The target is a gamma-glutamylcyclotransferase AIG2-like domain-containing protein from Rhodobacterales. The site spans helices, strands and loops, and mixes acidic side chains with aromatic rings and prolines.

Target sequence: MTLLFVYGTLTTTADHPMGALLRRHASSLGQGTIRARLYLIDDPDDPGQNAYPGALPSPDPDDRVHGELHRVHDPDAVFGSLDDFEGCSPDWPEPHEYLRRTIEVILHDGTRHDAECYLYTWDVSTAQPLPEGRFSDVAPDVR

Starting minibinder, 69 residues: LIEGFNEANYSEEELEQVERENPELVEEFQRLREEVEESAGASIEERQRILQRYRRAKFEIVARLEALK

Backbone model:
């Protein structure tokens, strides 16, 4: 049984083709949070226009990133494609922008689950933080 | 046939159709694949920028592939 937590373009609200791939092979367990800090990652050709989110684990219990928890029914179909798009598949050239790691998710009902999550690995010292921990509130096209 | 896509998710026919309908996007993707290979000796900042472009281009092709489903 594989769980996946998503907090950006893969969420239902973002309505993105990669999220559609996930949802064809998964069932939602609802909304929740992880203990992490969220950042906007810039598009190198057009900073601020096509930004996407990256979350990094945080030791501060007040740092929460909001998202969706999914039960993945077909991990080979899902991760074969998602690892490529997050830049961490085995054939993806290094350095990998995201890595898929296990992290604890707290659902809105208070239950705790260990789930896979794509966590950002590159330097964020110049990236804009999203202190509310929500990507959909700052969608890239709202400028 | 464009390379770098999971055959479990995309048939040869779907890949051929996307290439036929989006020749410039596919050409850019192939160019970026070569740039990634050539950037092994570049600064980390330059390589990361090229990798971001490459991932974005692959993502746009996948969006077209998913639209065929």
């Amino acid at each position: 049984m594989t769980l996946l937590f998503v907090y950006g373009t893969l969420t239902t609200t973002a309505d993105h083709p990669m999220g559609a791939l996930l949802r064809r092979h998964a069932s939602s367990l609802g909304q929740g949070t992880i203990r992490a800090r969220l950042y906007l990652i810039d598009d190198p050709d057009d900073p601020g226009q096509n930004a996407y989110p990256g979350a990094l684990p945080s030791p501060d219990p007040d740092d929460r990133v909001h998202g969706e928890l999914h039960r993945v029914h077909d991990p080979d179909a899902v991760f074969g494609s998602l690892d490529d798009f997050e830049g961490c598949s085995p054939d993806w050239p290094e350095p990998h922008e995201y890595l898929r790691r296990t992290i604890e998710v707290i659902l809105h009902d208070g239950t705790r689950h260990d789930a896979e999550c794509y966590l950002y690995t590159w330097d964020v010292s110049t990236a804009q933080p999203l202190p509310e921990g929500r990507f959909s509130d700052v969608a890239p096209d709202v400028r | 046939l464009i390379e770098g896509f999971n055959e479990a998710n995309y048939s040869e026919e779907e890949l051929e159709q996307v290439e036929r309908e989006n020749p410039e996007l596919v050409e850019e993707f192939q160019r970026l694949r070569e740039e990634v290979e050539e950037s092994a000796g570049a600064s980390i900042e330059e390589r990361q920028r090229i990798l971001q472009r490459y991932r974005r281009a692959k993502f746009e092709i996948v969006a077209r592939l998913e639209a065929l489903k």

Every structure here is predicted, and every effect reflects a computed rating of the interface, not a measurement. Each candidate modifies the baseline, the best design so far. Substitutions are always in the binder, and the partners they touch are always in the target.

## Candidate 1

Q: Binder Y10 grazes target L21, Y54 rests on W92, and F59 contacts H16, M18 and F85. What does Y10→F/Y54→F/F59→L do?

A: The score is essentially unchanged, and the start remains the baseline. F10 has no steady partner, F54 keeps W92 and adds P93, and L59 retains only F85. Neither the tyrosine hydroxyls nor the ring at 59 appears essential.

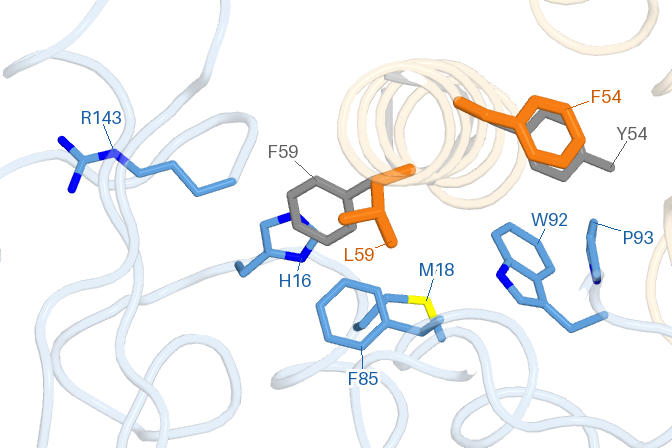
F59→L and Y54→F near target H16, M18, F85 and W92, with old side chains gray, new ones orange and target residues blue. The close-ups each come from a single predicted structure, whose polar contacts are dashed; only those that persist from model to model count as bonds in the text.

## Candidate 2

Q: Binder Q48 touches target W122, Q52 hydrogen-bonds to D42 and Y52, and R53 and E66 form salt bridges with D45 and R24. How does Q48→V/Q52→A/R53→K/E66→I fare?

A: It is far inferior by the score. No reliable pose emerges, so new contacts cannot be assigned. Removing several polar groups that meet the target is a plausible cause.

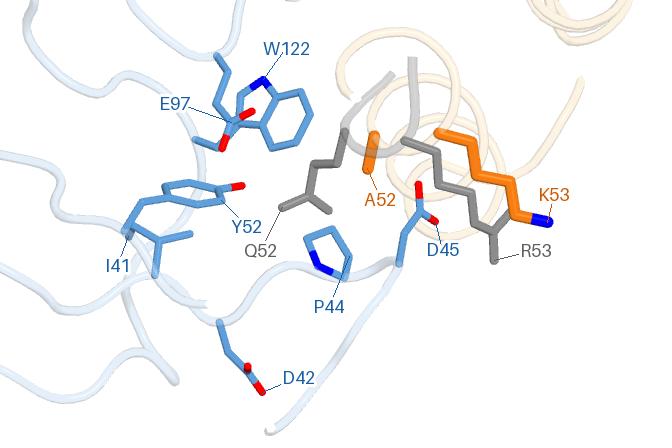
Q52→A and R53→K with target D42, D45, Y52 and W122.

## Candidate 3

Q: Y10→L/Q48→K/Q52→N/E66→G replaces both glutamines lying against target W122 and two neighbours of L21. What follows?

A: The modelled interaction gets much weaker, and the pose shifts. K48 keeps W122, but L10 and G66 lack steady partners. The shorter N52 still bonds to target Y52 but misses the D42 backbone, which may matter alongside the lost R24 salt bridge.

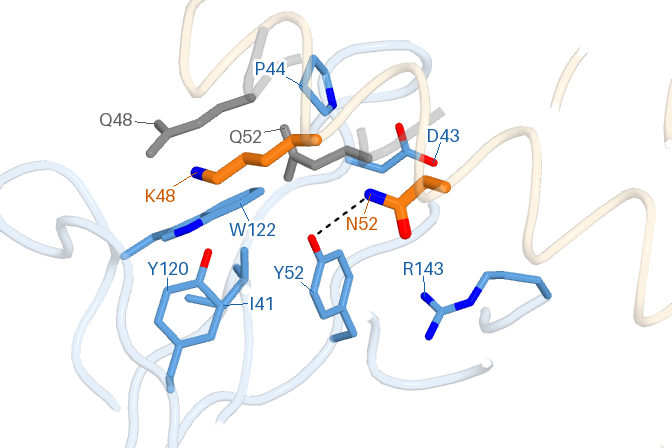
Q52→N and Q48→K beside target D43, P44, Y52 and W122.

## Candidate 4

Q: Binder R47 bonds to the target's E94 backbone, R55 engages Y52, F85 and E97, and F59 lies on H16, M18 and F85. What comes of R47→K/R55→L/F59→R?

A: It is predicted to impair binding. K47 disengages and L55 touches only W92. R59 pairs with E86, apparently too little to replace the hydrogen bonds and salt bridge of R55.

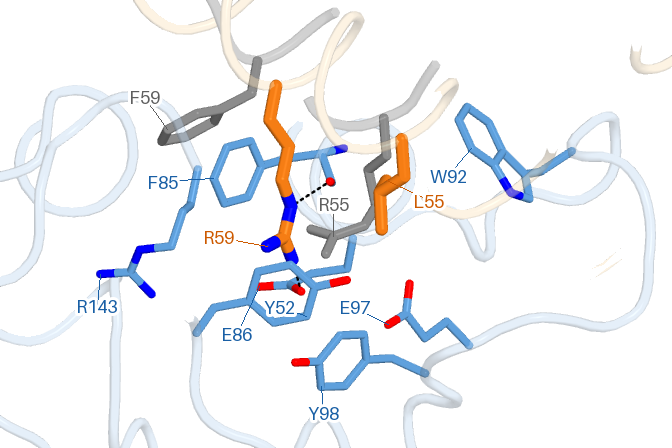
R55→L and F59→R among target F85, E86, W92 and E97.

## Candidate 5

Q: Binder N9 hydrogen-bonds to target S81, R49 touches P44, and E66 pairs with R24. How does N9→K/R49→L/E66→F compare?

A: By the score, it is inferior. K9 bonds to the G80 backbone, L49 keeps P44, and F66 settles against M18 and L21. That nonpolar contact may not repay the lost salt bridge.

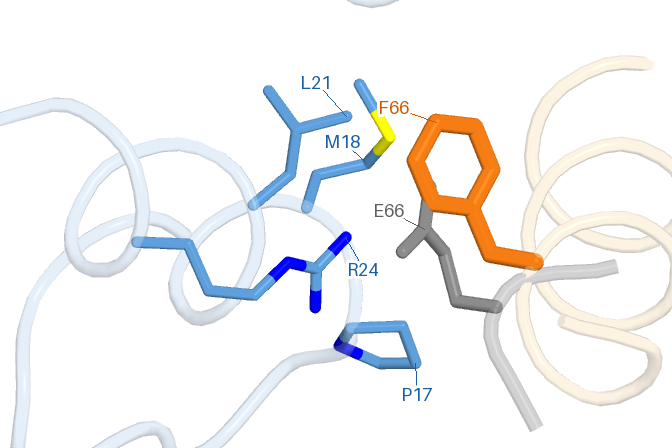
E66→F near target P17, M18, L21 and R24.

## Candidate 6

Q: Binder L51 nestles against target P93, P95 and W122, while N9, Q48 and R53 meet S81, W122 and D45 respectively. What about N9→D/Q48→M/L51→G/R53→D?

A: Binding is predicted to be greatly impaired. D9 gains a salt bridge with R24 and M48 keeps W122, but G51 loses the leucine's packing and D53 leaves D45. Glycine may also loosen the helix, and the two aspartates probably repel.

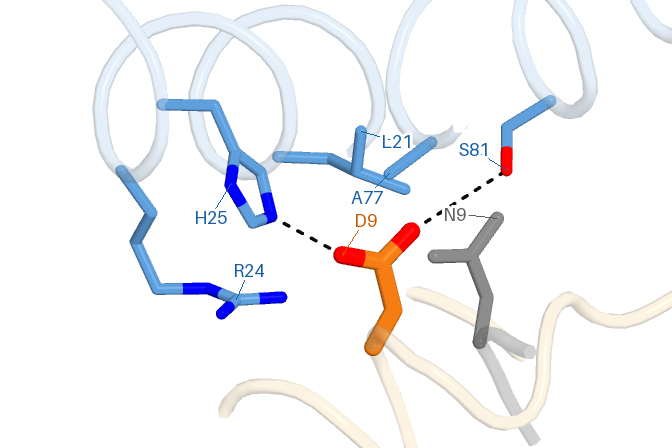
N9→D beside target R24, H25 and S81.

## Candidate 7

Q: Binder L51 and V62 touch target W122 and M18, while R56 and K58 pair with D43 and D84. What does L51→R/R56→K/K58→F/V62→R do?

A: The modelled interaction becomes far weaker. In a shifted pose, R51 reaches F85, E86 and E97, K56 only brushes N50, F58 meets F85, and R62 meets P17. Losing both original salt bridges and the leucine's packing probably contributes.

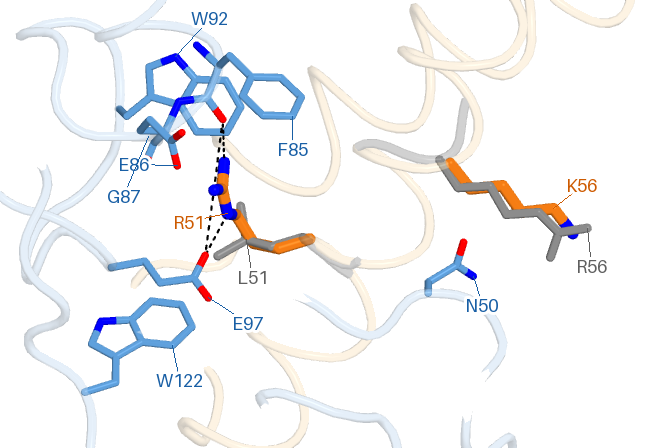
L51→R and R56→K near target N50, F85, E86 and E97, with the old binder laid onto the new pose.

## Candidate 8

Q: N9→T/Q48→W/V62→I alters the partners of target S81, W122 and M18, respectively. What is the effect?

A: This candidate is inferior by the score. T9 touches A77, I62 adds P17, and W48 spreads across D42, D43, Y52 and W122. The binder shifts and sheds other contacts with target prolines, perhaps to accommodate the bulky indole.

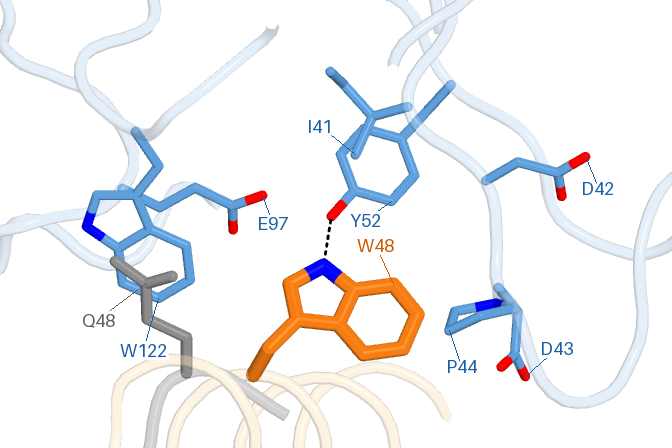
Q48→W against target D42, D43, Y52 and W122.

## Candidate 9

Q: Binder G4 and Y10 skim target D84 and L21, and Q52 bonds to Y52 and the D42 backbone. How does G4→Y/Y10→N/Q52→W fare?

A: It is predicted to impair binding severely. Y4 and N10 find no lasting partners. W52 keeps the bond to target Y52 but loses D42 and W122, suggesting that a slender amide fits better here.

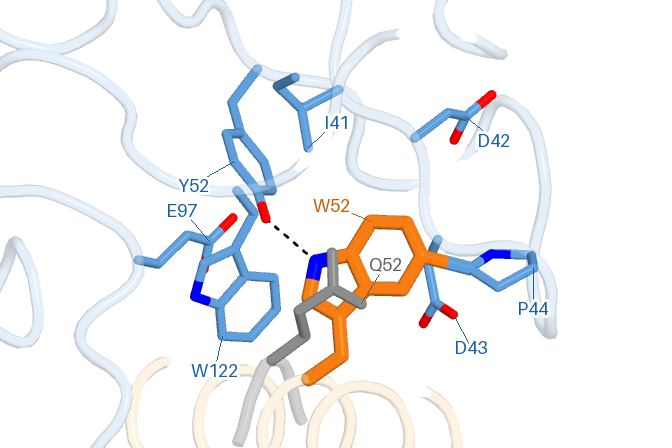
Q52→W near target D42, D43, P44 and Y52.

## Candidate 10

Q: Binder A8 has no steady partner, I44 touches target P95, R53 pairs with D45, and F59 contacts H16, M18 and F85. What follows from A8→L/I44→L/R53→H/F59→E?

A: The modelled interaction gets stronger, and this becomes the baseline. The pose shifts, with L8 on D76 and A77 and L44 adding W122. H53 hydrogen-bonds to D45, and E59 to H16. Added nonpolar contact at separate ends of the site may help, though no substitution is isolated.

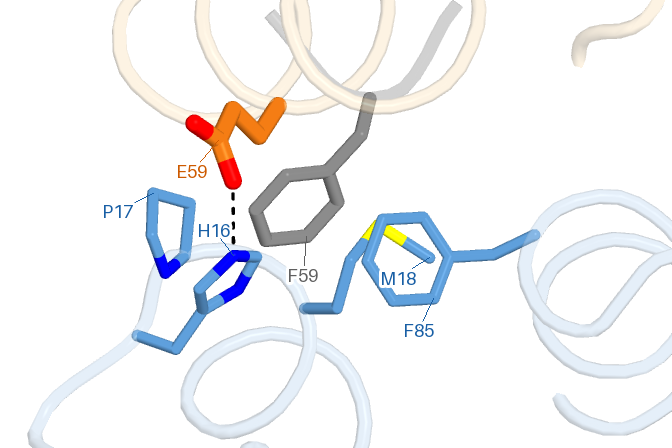
F59→E beside target H16, P17, M18 and F85.

## Candidate 11

Q: Binder L8 now touches target D76 and A77, Q52 bonds to D43, R55 grips the F85 and E86 backbone, and K58 pairs with D84. What does L8→W/Q52→W/R55→K/K58→M do?

A: It is inferior by the score. W8 keeps only A77, while W52 and M58 trade polar bonds for packing. K55 still pairs with E97 but loses the backbone bonds, so charge alone seems not to replace arginine's branched hydrogen-bonding group.

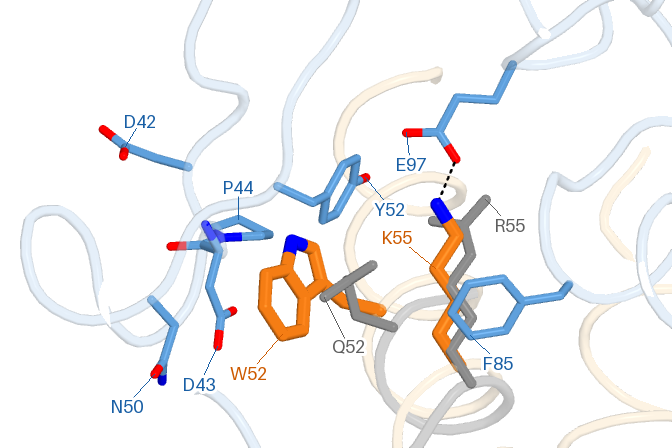
R55→K and Q52→W with target D43, Y52, F85 and E97.

## Candidate 12

Q: Binder G4 grazes target D84, E37 skims W92 and P93, and K58 engages M18, S81 and D84. How does G4→P/E37→Q/K58→F compare?

A: It is predicted to improve binding, and all three substitutions are carried forward. P4 rests on D84, Q37 on W92, and F58 on M18 and F85. Together this packing seems to outweigh the lost salt bridge. F58 also appears in the much weaker candidate 7, so context probably matters.

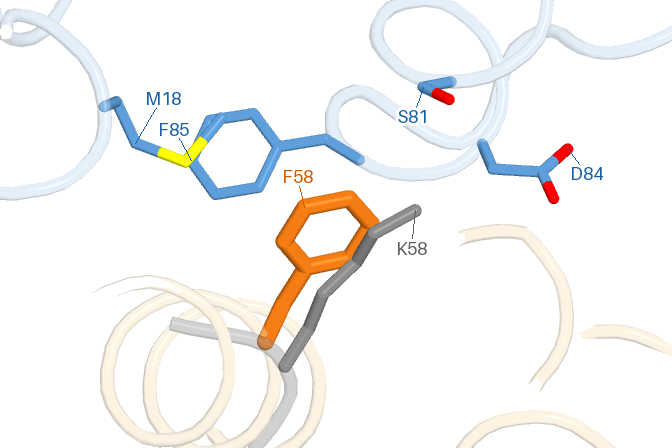
K58→F among target M18, S81, D84 and F85.

## Candidate 13

Q: Binder L51 now only brushes target E86, G87 and E97, H53 bonds to D45, and V62 contacts P17, M18 and L21. What comes of L51→R/H53→R/V62→L?

A: The modelled interaction gets much weaker. L62 keeps the same partners, but R53 loses D45. R51 bonds to F85, E86 and E97 while binder R55 loses its bond to F85, suggesting that the arginines compete.

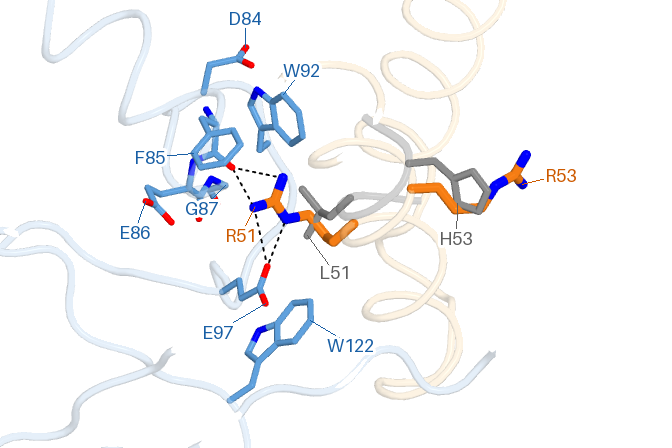
L51→R and H53→R with target F85, E86 and E97.

## Candidate 14

Q: Binder L51 lies loosely by target E97, R56 pairs with D43, and K69 sits against the similarly charged R24. What about L51→R/R56→K/K69→L?

A: The result is far inferior by the score. L69 keeps R24 without the charge conflict, but K56 loses D43, and R51 again engages the partners of binder R55. Either the missing salt bridge or crowded positive charge could be responsible.

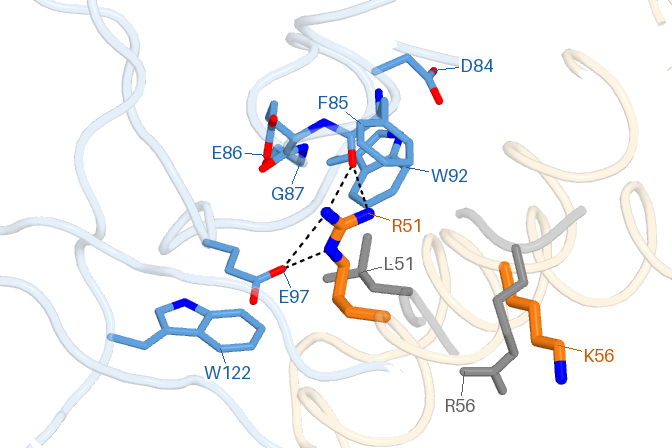
L51→R and R56→K with target F85, E86, W92 and E97.

## Candidate 15

Q: Binder L8 sits among target L21, H25, A77 and S81, E45 grazes P44, and R47 bonds to the P93 and P95 backbone. What does L8→V/E45→W/R47→A do?

A: It is predicted to impair binding sharply. W45 rests on P44, but V8 packs only against D74 and A77, and A47 scarcely reaches W122. The two shorter side chains probably give up useful anchors.

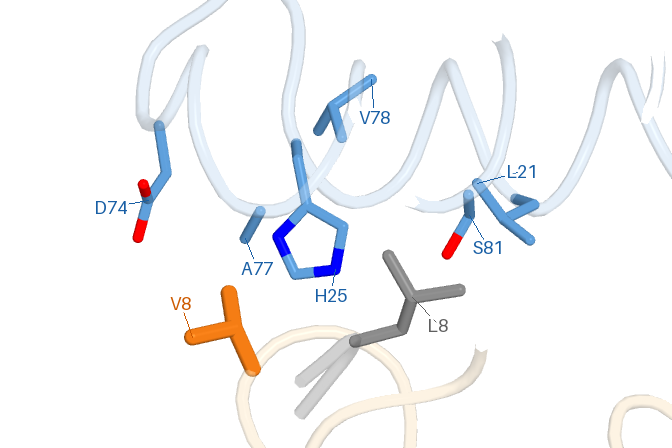
L8→V near target L21, H25, D74 and A77.

## Candidate 16

Q: Binder Q48 bonds to target D42 and Y52, Y54 lies on D84, F85 and W92, and R55 pairs with E86 and E97. How does Q48→Y/Y54→L/R55→W fare?

A: The modelled interaction is far weaker, and the binder cannot be placed with confidence. Bulky rings probably cannot reproduce the polar networks at 48 and 55.

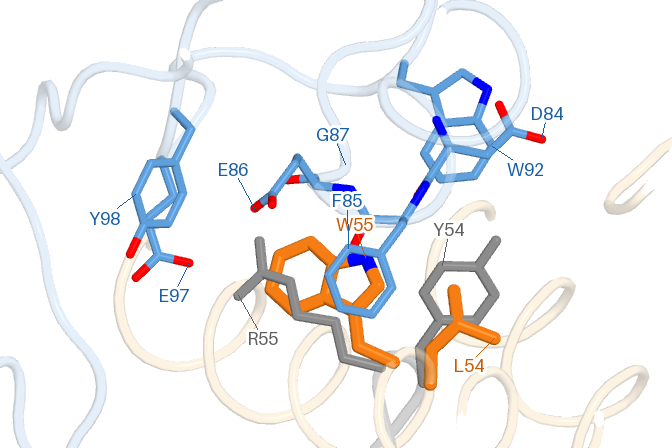
R55→W and Y54→L near target F85, E86, W92 and E97, with the variant laid onto the earlier design's pose.

## Candidate 17

Q: Binder P4 touches target D84, R55 bridges E86 and E97, and F58 covers M18 and F85. What follows from P4→L/R55→E/F58→Q?

A: By the score, it is greatly inferior. L4 disengages, Q58 exchanges M18 for a bond to D84, and E55 merely touches F85. A negative charge beside two target glutamates is a likely liability.

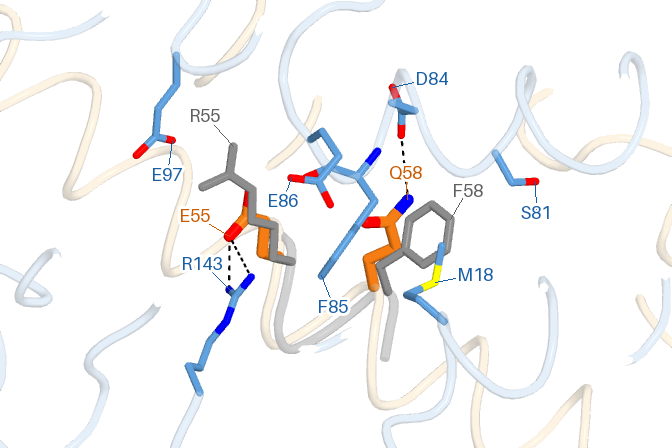
R55→E and F58→Q among target M18, D84, F85, E86 and E97.

## Candidate 18

Q: Binder P4 meets target D84, L8 sits by L21 and H25, L44 spans P95 and W122, and E59 bonds to H16 and R143. What is the effect of P4→G/L8→K/L44→I/E59→R?

A: The modelled interaction weakens. G4 and K8 hold no steady contacts, I44 loses W122, and R59 touches only F85. Reduced packing and a reversed charge near target R143 may both contribute.

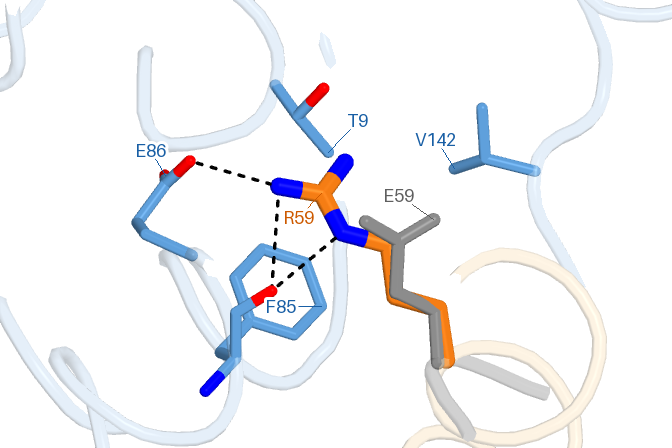
E59→R near target F85, E86 and V142, with the old binder laid onto the new pose.

## Candidate 19

Q: Binder R47 bonds to target P93 and P95, Q52 bonds to D43, F58 covers M18 and F85, and K69 adjoins R24. How does R47→V/Q52→V/F58→M/K69→D compare?

A: It is predicted to impair binding. D69 forms a salt bridge with R24, and M58 keeps similar packing. V47 and V52 touch W122 and Y52 but lose the hydrogen bonds, which probably outweighs the gain.

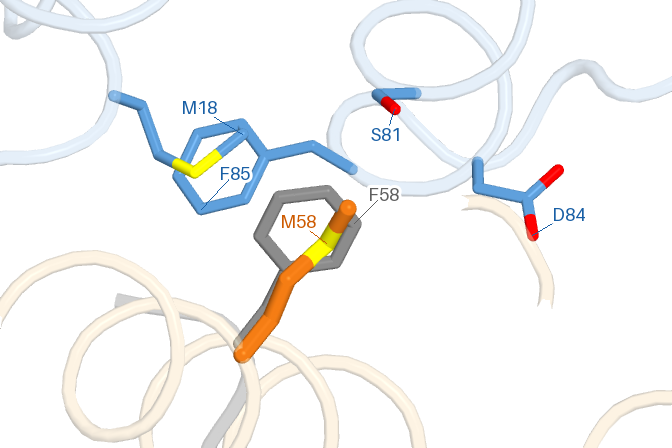
F58→M beside target M18, S81, D84 and F85.

## What the target wants

The best design is candidate 12, far superior to the start by the score and with a confidently predicted interface. It carries G4→P/A8→L/E37→Q/I44→L/R53→H/K58→F/F59→E.

Final sequence: LIEPFNELNYSEEELEQVERENPELVEEFQRLREEVQESAGASLEERQRILQHYRRAFEEIVARLEALK

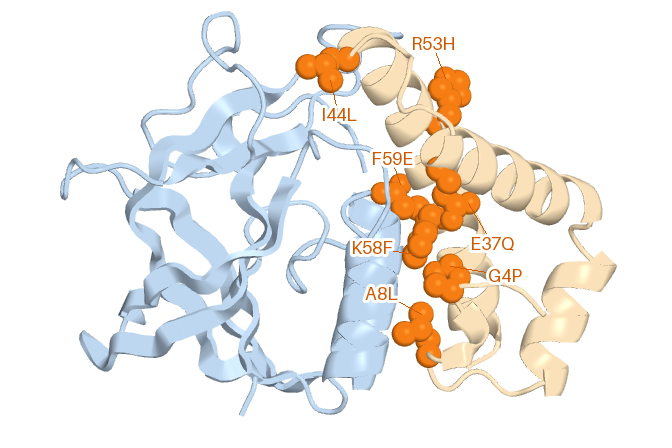
The final complex, with the target pale blue, the binder pale orange and side chains that differ from the start as orange spheres.

Because substitutions always come in groups, preferences at single positions are inferences. The predictions favor a binder whose third helix supplies polar partners to the target's acidic stretches. Binder R55 pairs with target E86 and E97 and bonds to nearby backbone, while Q48 and Q52 bond to target D42, D43 and Y52. Every candidate replacing one of these three is inferior by the score. Arginines at 47 and 56 and a hydrogen-bonding residue at 53 extend the network.

Around it, the predictions favor leucine at 8 against target L21, H25 and A77, leucine at 44 on P95 and W122, and aromatic rings at 54 and 58 around F85. Binder P4 and Q37 add packing, and glutamates at 59 and 66 complement target R143 and R24.

They disfavor arginine at 51 or 59, glycine within the third helix, lysine at 56, and bulky rings or small nonpolar groups in place of the central hydrogen-bonding side chains.